# Tuning a nanobody against a sporulation protein

The target is putative stage III sporulation protein D, and the site is a mostly helical surface that mixes hydrophobic and charged side chains. The binder is a 126-residue nanobody.

Target sequence: MYKKKYKSKQVEKRVLNVVNYVLDNKATIRETAKFFGVSKSTIHKDITERIFDLNPKKAIEVEKVLLFNKSERHLRGARATKLKFLMLREMSNKVIQGGV

Starting nanobody: EVQLLESGGGEVQPGGSLRLSCAASGFTVSRIFMSWYRQAPGKQREWVSTISPAGFPVYAESVKGRFTISRDNAKNTLYLQMSSLRAEDTAVYYCAAEVLTPSRGSPRGFGSTLYWGQGTLVTVKP

Predicted structure:
């Protein structure tokens, strides 16, 4: 049986809503903080720490969104990035490995 | 040149333990979503566990509390520590690297491509 204070259940609901908003909208931390009317640090903690205790699978999905958004900024900046190299290597490996 | 090489499979008694290893080359395991999957004969390949770049582990319900995913970044190697093994854990276990790629057709703007190892067989004797 889950045994948190009543106040903690309200926090849990916010965390789930915040995470779903990020996942549904591919939202940045700044956009999400504006939408929910809370600080960026609250959003960051919700989506990188608190969500793991509630729904680890959603925590992983949010990390993918955040990492992908970060990598897009580097690619748009016309700089070689590790993600760009991995994507190019992936395409080459698919051809070499016969589409595996 | 991406390669994933699993090892550590074998036969164990029920309740026994094994540690699987996946040596990776051509990419850095700490920057990739790394996973274990398994496939029993005649069944679909089933997700077992993932470790994220940030180091967060996630498990399928059927293995929670019995399996531990980890990595050694210096050796560029992924591990699966299996304990309390049961007959239903018998399968070929695959290491997988998940790479995020742009996809205009995806709701998230990206999709995933999985790179697979060749697998290592785990047999839990009856």
């Amino acid at each position: 049986m889950y045994k948190k204070k009543y106040k903690s259940k309200q926090v849990e609901k916010r965390v789930l809503n915040v995470v779903n908003y990020v996942l549904d909208n591919k939202a940045t931390i700044r956009e999400t903080a504006k939408f929910f009317g809370v600080s960026k640090s609250t959003i960051h903690k919700d989506i990188t720490e608190r969500i793991f205790d509630l729904n680890p699978k959603k925590a992983i999905e949010v990390e993918k969104v955040l990492l992908f958004n970060k990598s897009e900024r580097h690619l748009r900046g016309a700089r070689a990035t590790k993600l760009k190299f991995l994507m190019l290597r992936e395409m080459s490996n698919k051809v070499i490995q016969g589409g595996v | 040149e991406v390669q994933l090489l699993e090892s550590g499979g074998g036969e164990v008694q029920p309740g026994g333990s094994l540690r699987l290893s996946c040596a990776a080359s051509g990419f850095t395991v700490s920057r990739i979503f790394m996973s274990w999957y398994r496939q029993a004969p005649g069944k679909q390949r089933e997700w077992v566990s993932t470790i994220s770049p940030a180091g967060f582990p996630v498990y399928a319900e059927s293995v929670k509390g019995r399996f531990t995913i980890s990595r050694d970044n210096a050796k560029n190697t992924l591990y699966l520590q299996m304990s309390s093994l049961r007959a239903e854990d018998t399968a070929v276990y695959y290491c997988a690297a998940e790479v995020l790629t742009p996809s205009r057709g995806s709701p998230r703007g990206f999709g995933s491509t999985l790179y697979w190892g060749q697998g290592t067989l785990v047999t839990v004797k009856p």

Every structure and binding outcome here is predicted rather than measured. Numbering runs sequentially along each chain, without an antibody scheme.

At the start, the nanobody's binding loops, CDR1, CDR2 and CDR3, mainly face the target between F52 and F68. Each round makes replacements in the current lead, the best nanobody so far.

## Round 1: A54→S

In CDR2, A54 hydrogen-bonds to target E63 through its backbone. Does serine make the binder less sticky?

Result: No, it is predicted to be about equally sticky, and alanine stays.

The pose shifts and serine adds a side-chain hydrogen bond to E63, which may only repay the cost of shedding water.

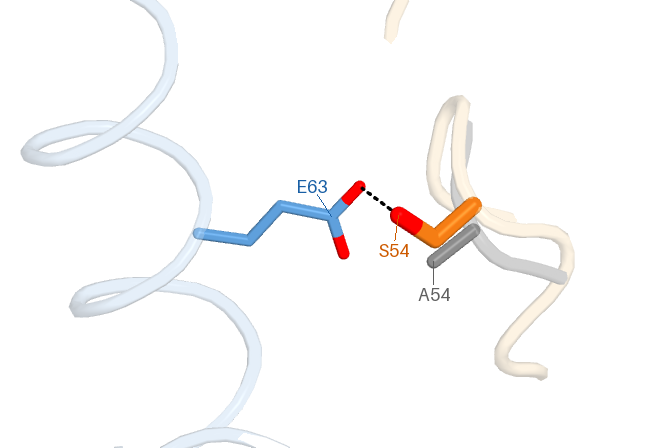
A54→S beside target E63, with the old side chain gray, the new one orange and the target's residues blue. These views use one predicted model apiece and draw its polar contacts as dashes; some don't hold up in repeat predictions, and the text doesn't count them.

## Round 2: F33→L/L100→F/Y115→R

F33 in CDR1 rests against target I60, E63, K64 and L67. In CDR3, L100 meets target K64 and F68, while Y115 grazes target M91. What do these replacements do to binding?

Result: The predicted effect is strongly negative.

No reliable pose emerges. Two packing residues change shape together, so neither can be singled out.

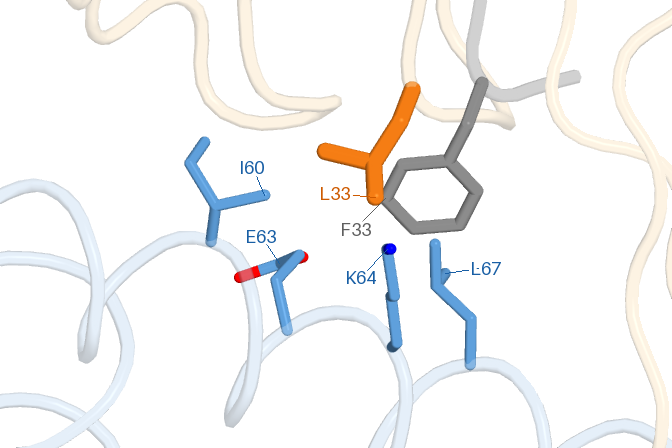
F33→L with target I60, E63, K64 and L67.

## Round 3: F33→W/T113→S

F33's ring, lying across target I60, E63, K64 and L67, grows larger. T113 in CDR3 has no steady target partner. True or false: this variant outperforms the current lead.

Result: False, it is predicted to underperform.

Its placement is uncertain. Tryptophan may be too bulky here, although it is not tested alone.

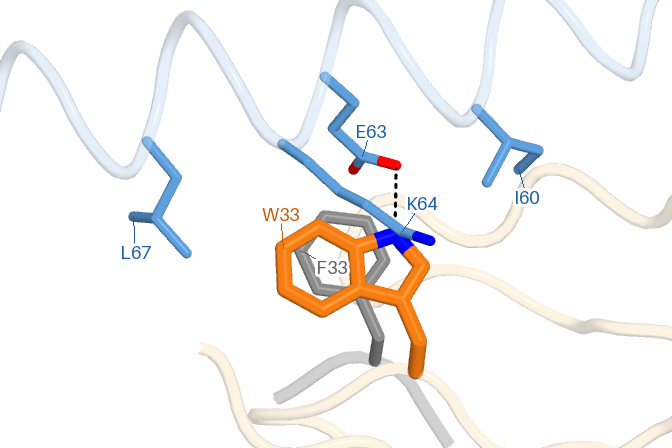
F33→W with target I60, E63, K64 and L67.

## Round 4: F33→M/R108→L

This pair removes F33's ring from the helix and replaces R108 in CDR3, which touches target L23, hydrogen-bonds to its backbone and forms a salt bridge with target E61. Does the binder lose grip?

Result: Yes, its predicted grip is far weaker.

The complex has no dependable arrangement. Methionine is floppier than phenylalanine and leucine cannot form a salt bridge, so either could contribute.

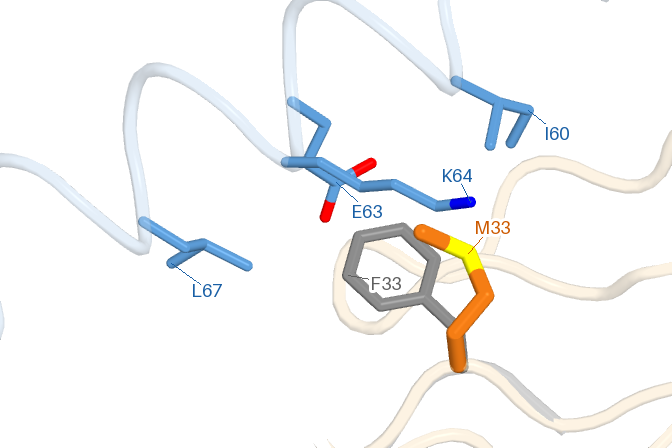
F33→M laid onto the earlier pose, with target I60, E63, K64 and L67.

## Round 5: T101→V/T113→H

Both positions are in CDR3: T101 brushes target F68, and T113 makes no lasting contact. What is the predicted effect on binding?

Result: Positive. This variant becomes the current lead.

Neither new residue gains a contact, but the pose shifts. Binder R108 stops packing against target L23 and gains a hydrogen bond to target K26's backbone and a salt bridge with target E31. Binder F110 also reaches K26. The benefit may therefore be indirect, through the way the loop sits.

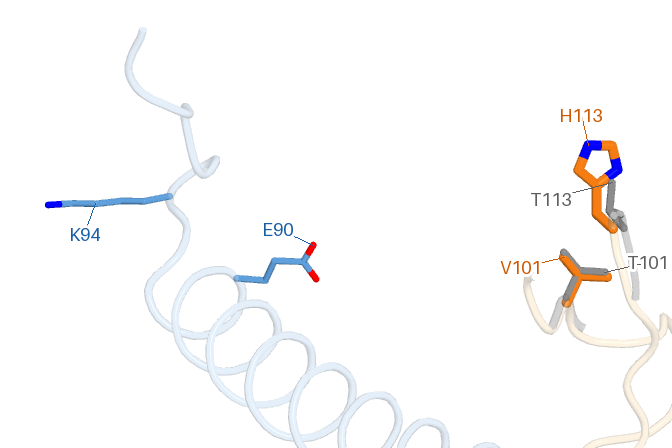
T101→V/T113→H with target E90 and K94.

## Round 6: S52→M/A54→K

In CDR2, S52's side chain and A54's backbone both hydrogen-bond to target E63. True or false: these longer side chains beat the current lead.

Result: False, modelled binding is weaker.

Methionine lies against target F52, I60 and E63, and lysine forms a salt bridge with E63. However, the hydrogen bonds vanish, and binder F56 loses touch with target T48. E63 may prefer those close, directional bonds to a flexible charge.

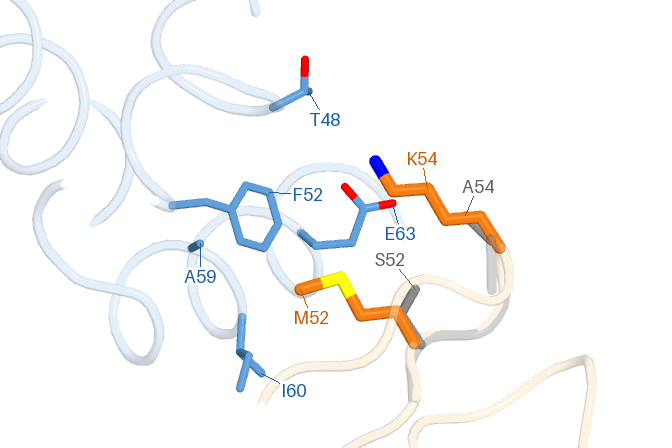
S52→M/A54→K with target T48, F52, A59, I60 and E63, the old binder laid onto the new pose.

## Round 7: P107→R/F110→G

In CDR3, P107's backbone hydrogen-bonds to target R76, while F110 nestles among target K26, K64, V65 and F68. Is this variant less sticky?

Result: Yes, it is predicted to be less sticky.

In a shifted pose, arginine only skims target E72 and glycine hardly reaches F68. Losing the aromatic ring plausibly outweighs some new CDR2 packing, though both replacements could also loosen the loop.

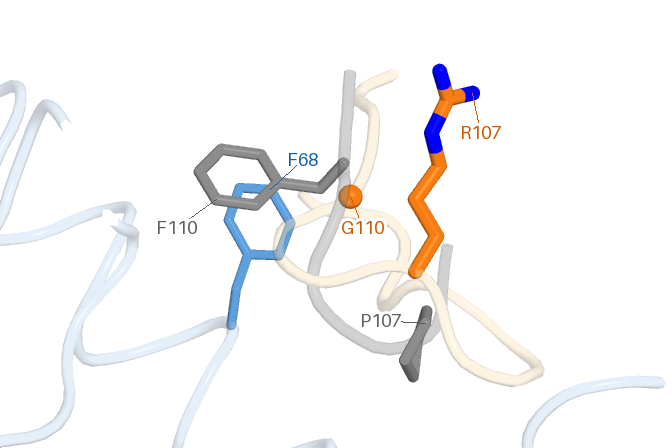
P107→R/F110→G with target F68, the old binder laid onto the new pose.

## Round 8: L100→P

Binder L100 leans on target K64 and F68. How does proline affect binding?

Result: Very negatively, by prediction.

No convincing pose remains. Proline restricts the backbone and removes its amide hydrogen, which may distort CDR3.

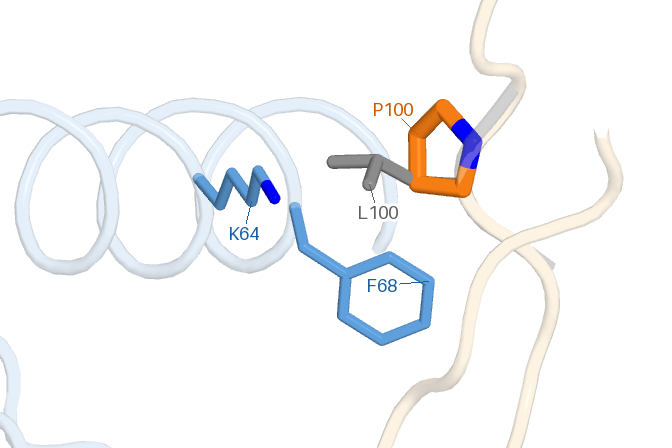
L100→P laid onto the earlier pose, with target K64 and F68.

## Round 9: F33→I/A54→H

Binder F33 covers target I60, E63, K64 and L67, and A54's backbone bonds to E63. True or false: this pair binds better than the current lead.

Result: False, the prediction is roughly a tie, and the lead stands.

Isoleucine retains only K64 and L67. Histidine keeps the E63 bond, touches target T48 and hydrogen-bonds to its backbone. A gain at one position may offset a loss at the other.

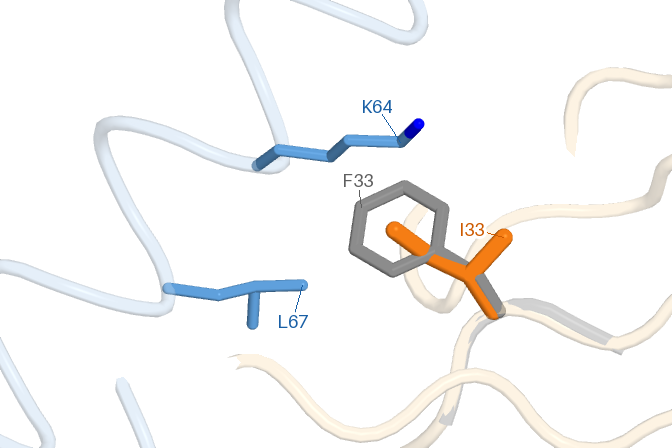
F33→I with target K64 and L67, the old binder laid onto the new pose.

## Round 10: P53→G/P57→N/R108→K

CDR2's P53 and P57 touch target L67 and F52, respectively. Binder R108 engages target K26 and E31. Does the binder's hold weaken?

Result: Yes, the predicted hold is much weaker.

The pose moves. Glycine gains a backbone hydrogen bond to target E63 but leaves L67, and asparagine scarcely meets F52. Lysine reaches target N25 and K26 without the E31 salt bridge. Lost packing, rigidity and charge pairing could all matter.

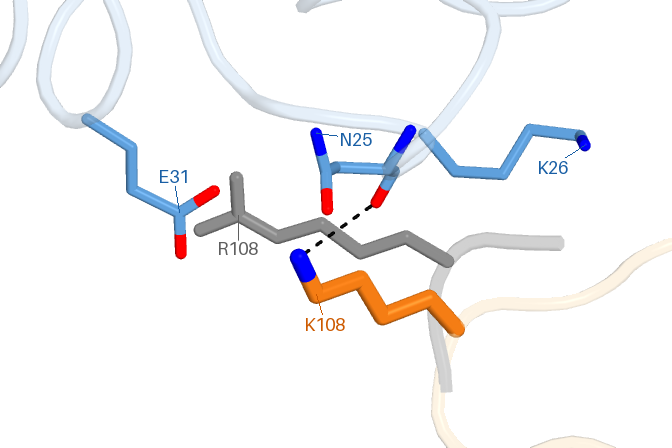
R108→K with target N25, K26 and E31, the old binder laid onto the new pose.

## Round 11: F33→V/F56→N

Binder F33 spans the target helix from I60 to L67, and F56 in CDR2 contacts target T48 and F52. What is the effect of replacing both rings?

Result: Sharply negative for predicted binding.

The nanobody cannot be placed with confidence, perhaps because too much hydrophobic surface disappears at once.

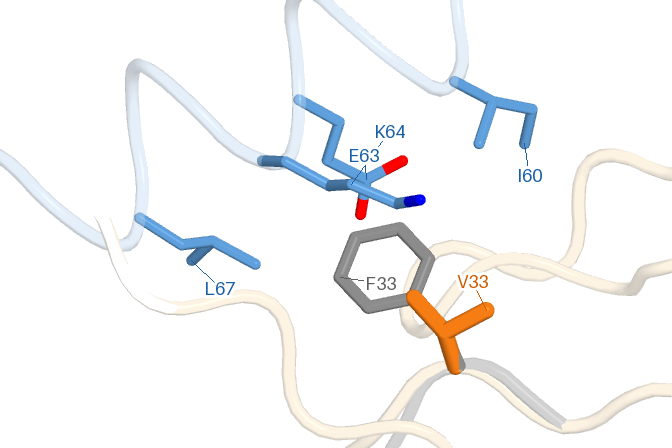
F33→V laid onto the earlier pose, with target I60, E63, K64 and L67.

## Round 12: F56→L

Now binder F56, against target T48 and F52, changes alone. True or false: leucine outperforms the current lead.

Result: True, it is predicted to bind better and is carried forward.

The pose adjusts, and leucine keeps F52 while giving up T48. The contacts do not explain the gain, though a smaller hydrophobic side chain may let CDR2 settle more comfortably.

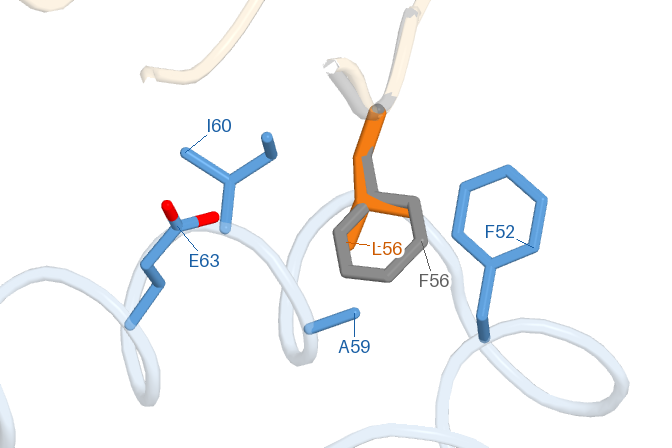
F56→L with target F52, A59, I60 and E63, the old binder laid onto the new pose.

## Round 13: A54→S/V58→A/L100→Q

Binder A54 bonds to target E63, V58 in CDR2 sits on target P56, K57 and I60, and binder L100 touches target K64 and F68. Does the binder become less sticky?

Result: No, it is predicted to be stickier and becomes the current lead.

Serine adds a hydrogen bond to E63, alanine keeps valine's partners, and glutamine retains only K64. The pose shifts, bringing binder T50 and S52 against I60. A closer CDR2 fit may explain the gain, but the credit belongs to the set.

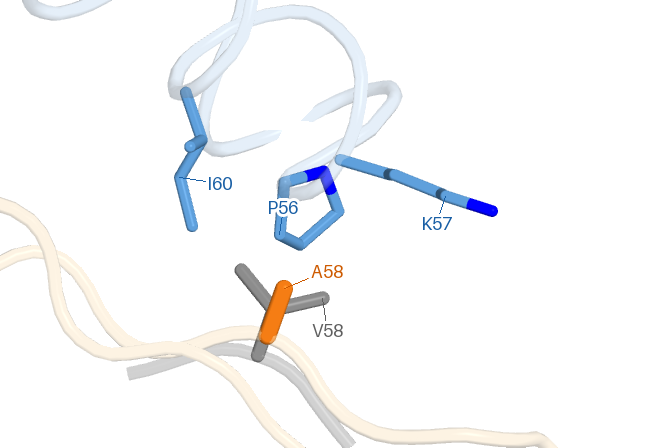
V58→A with target P56, K57 and I60.

## Round 14: S52→D/P57→M/Q100→Y

Binder S52 touches target I60 and bonds to E63. Binder P57 and Q100 meet target F52 and K64, respectively. Which way does binding move?

Result: Steeply downward, in the prediction.

There is no trustworthy pose to inspect. Aspartate could repel the negatively charged E63, though the other replacements may contribute.

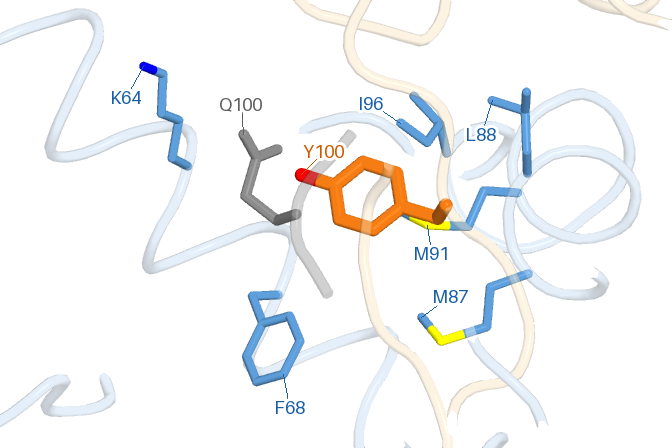
Q100→Y laid onto the earlier pose, with target K64, F68, M87, L88, M91 and I96.

## Round 15: P57→I/R104→P

Binder P57 rests on target F52, while R104 in CDR3 has no consistent partner. True or false: this variant surpasses the current lead.

Result: False, predicted binding is about level, so neither replacement is kept.

Isoleucine lightly brushes target F52, P56 and I60. As the pose shifts, binder L56 picks up target A59 and I60, possibly compensating.

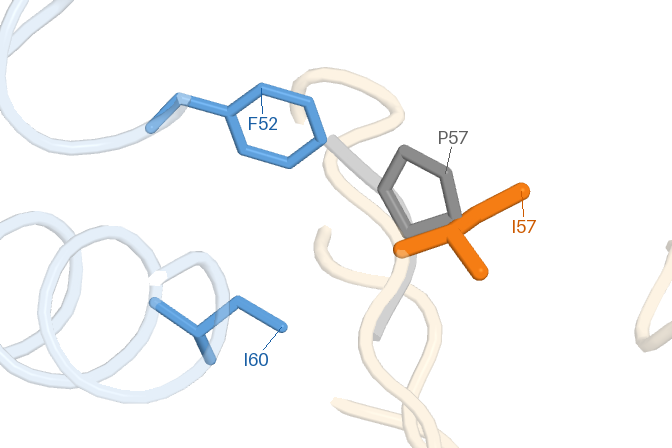
P57→I with target F52 and I60.

## Round 16: F33→T/P57→N/P102→Y

Binder F33 lies along the target helix around K64, binder P57 meets target F52, and P102 in CDR3 meets target F68. Does the grip loosen?

Result: Yes, it is predicted to loosen greatly.

No clear pose forms. Polar threonine and asparagine may suit these packing sites poorly, and removing prolines may relax the loops.

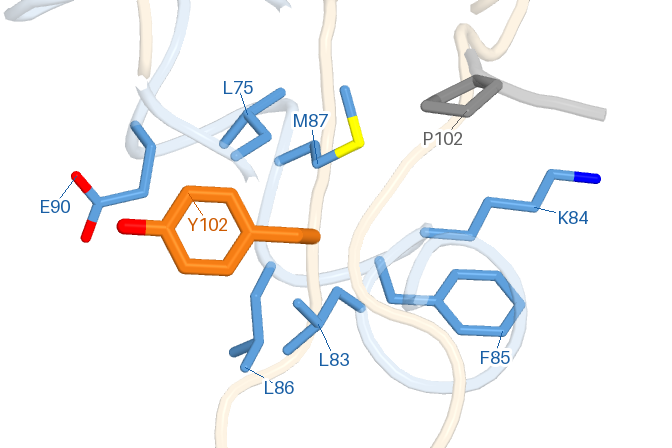
P102→Y laid onto the earlier pose, with target L75, L83 through M87, and E90.

## Round 17: Q100→L

Binder Q100, touching target K64, returns to its original leucine. What is the predicted effect?

Result: Neutral. Glutamine stays.

Leucine regains target F68 without clear benefit. This suggests that round 13's gain comes mainly from its CDR2 replacements.

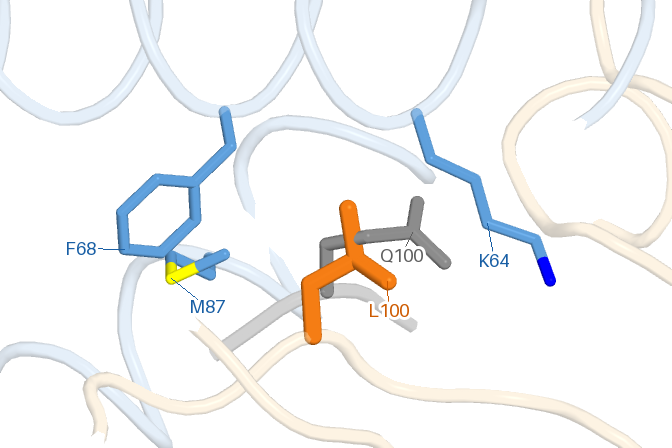
Q100→L with target K64, F68 and M87.

## Round 18: F33→H

Binder F33 still contacts target I60, E63, K64 and L67. True or false: histidine improves on the current lead.

Result: False, it is predicted to fall far short.

This replacement alone leaves the pose unresolved. A smaller, more polar ring probably covers this hydrophobic patch poorly.

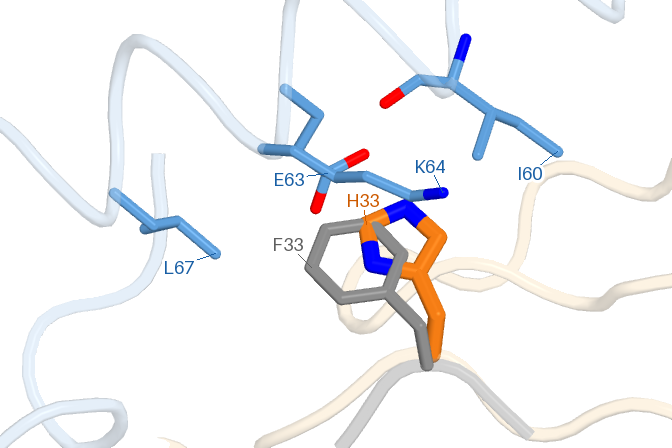
F33→H laid onto the earlier pose, with target I60, E63, K64 and L67.

## What this target wants

The best design comes from round 13 and carries A54→S/F56→L/V58→A/L100→Q/T101→V/T113→H. It is predicted to bind far better than the start, with a confidently modelled interface.

Final nanobody: EVQLLESGGGEVQPGGSLRLSCAASGFTVSRIFMSWYRQAPGKQREWVSTISPSGLPAYAESVKGRFTISRDNAKNTLYLQMSSLRAEDTAVYYCAAEVQVPSRGSPRGFGSHLYWGQGTLVTVKP

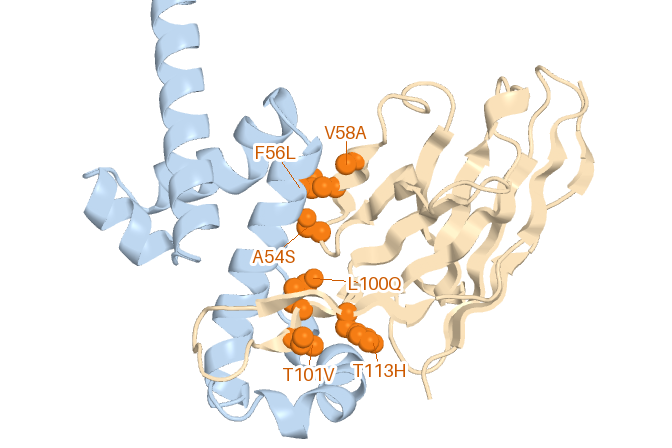
The final complex, with the target pale blue, the binder pale orange and side chains that differ from the start as orange spheres.

The predictions favor phenylalanine at binder position 33, against target I60, E63, K64 and L67. Among the alternatives tried, only isoleucine breaks even, and it comes paired with A54→H.

In CDR2, they favor small hydrogen-bonding residues at 52 and 54 facing target E63, leucine at 56 against target F52, and a compact residue at 58, though that position is never tested alone. Binder P53 and P57 add packing, and framework W47 rests on target K57.

In CDR3, the favored design pairs E98 with target K64 and R108 with target E31, while P102 and the aromatic F110 cover target F68. Position 100 accepts leucine or glutamine.

The clearest replacements to avoid are histidine at binder position 33 and proline at 100. Evidence from combined replacements also argues against a long or acidic residue at 52, stripping away F110's ring, or swapping the interface prolines for glycine or polar residues. An added contact alone does not guarantee better predicted binding.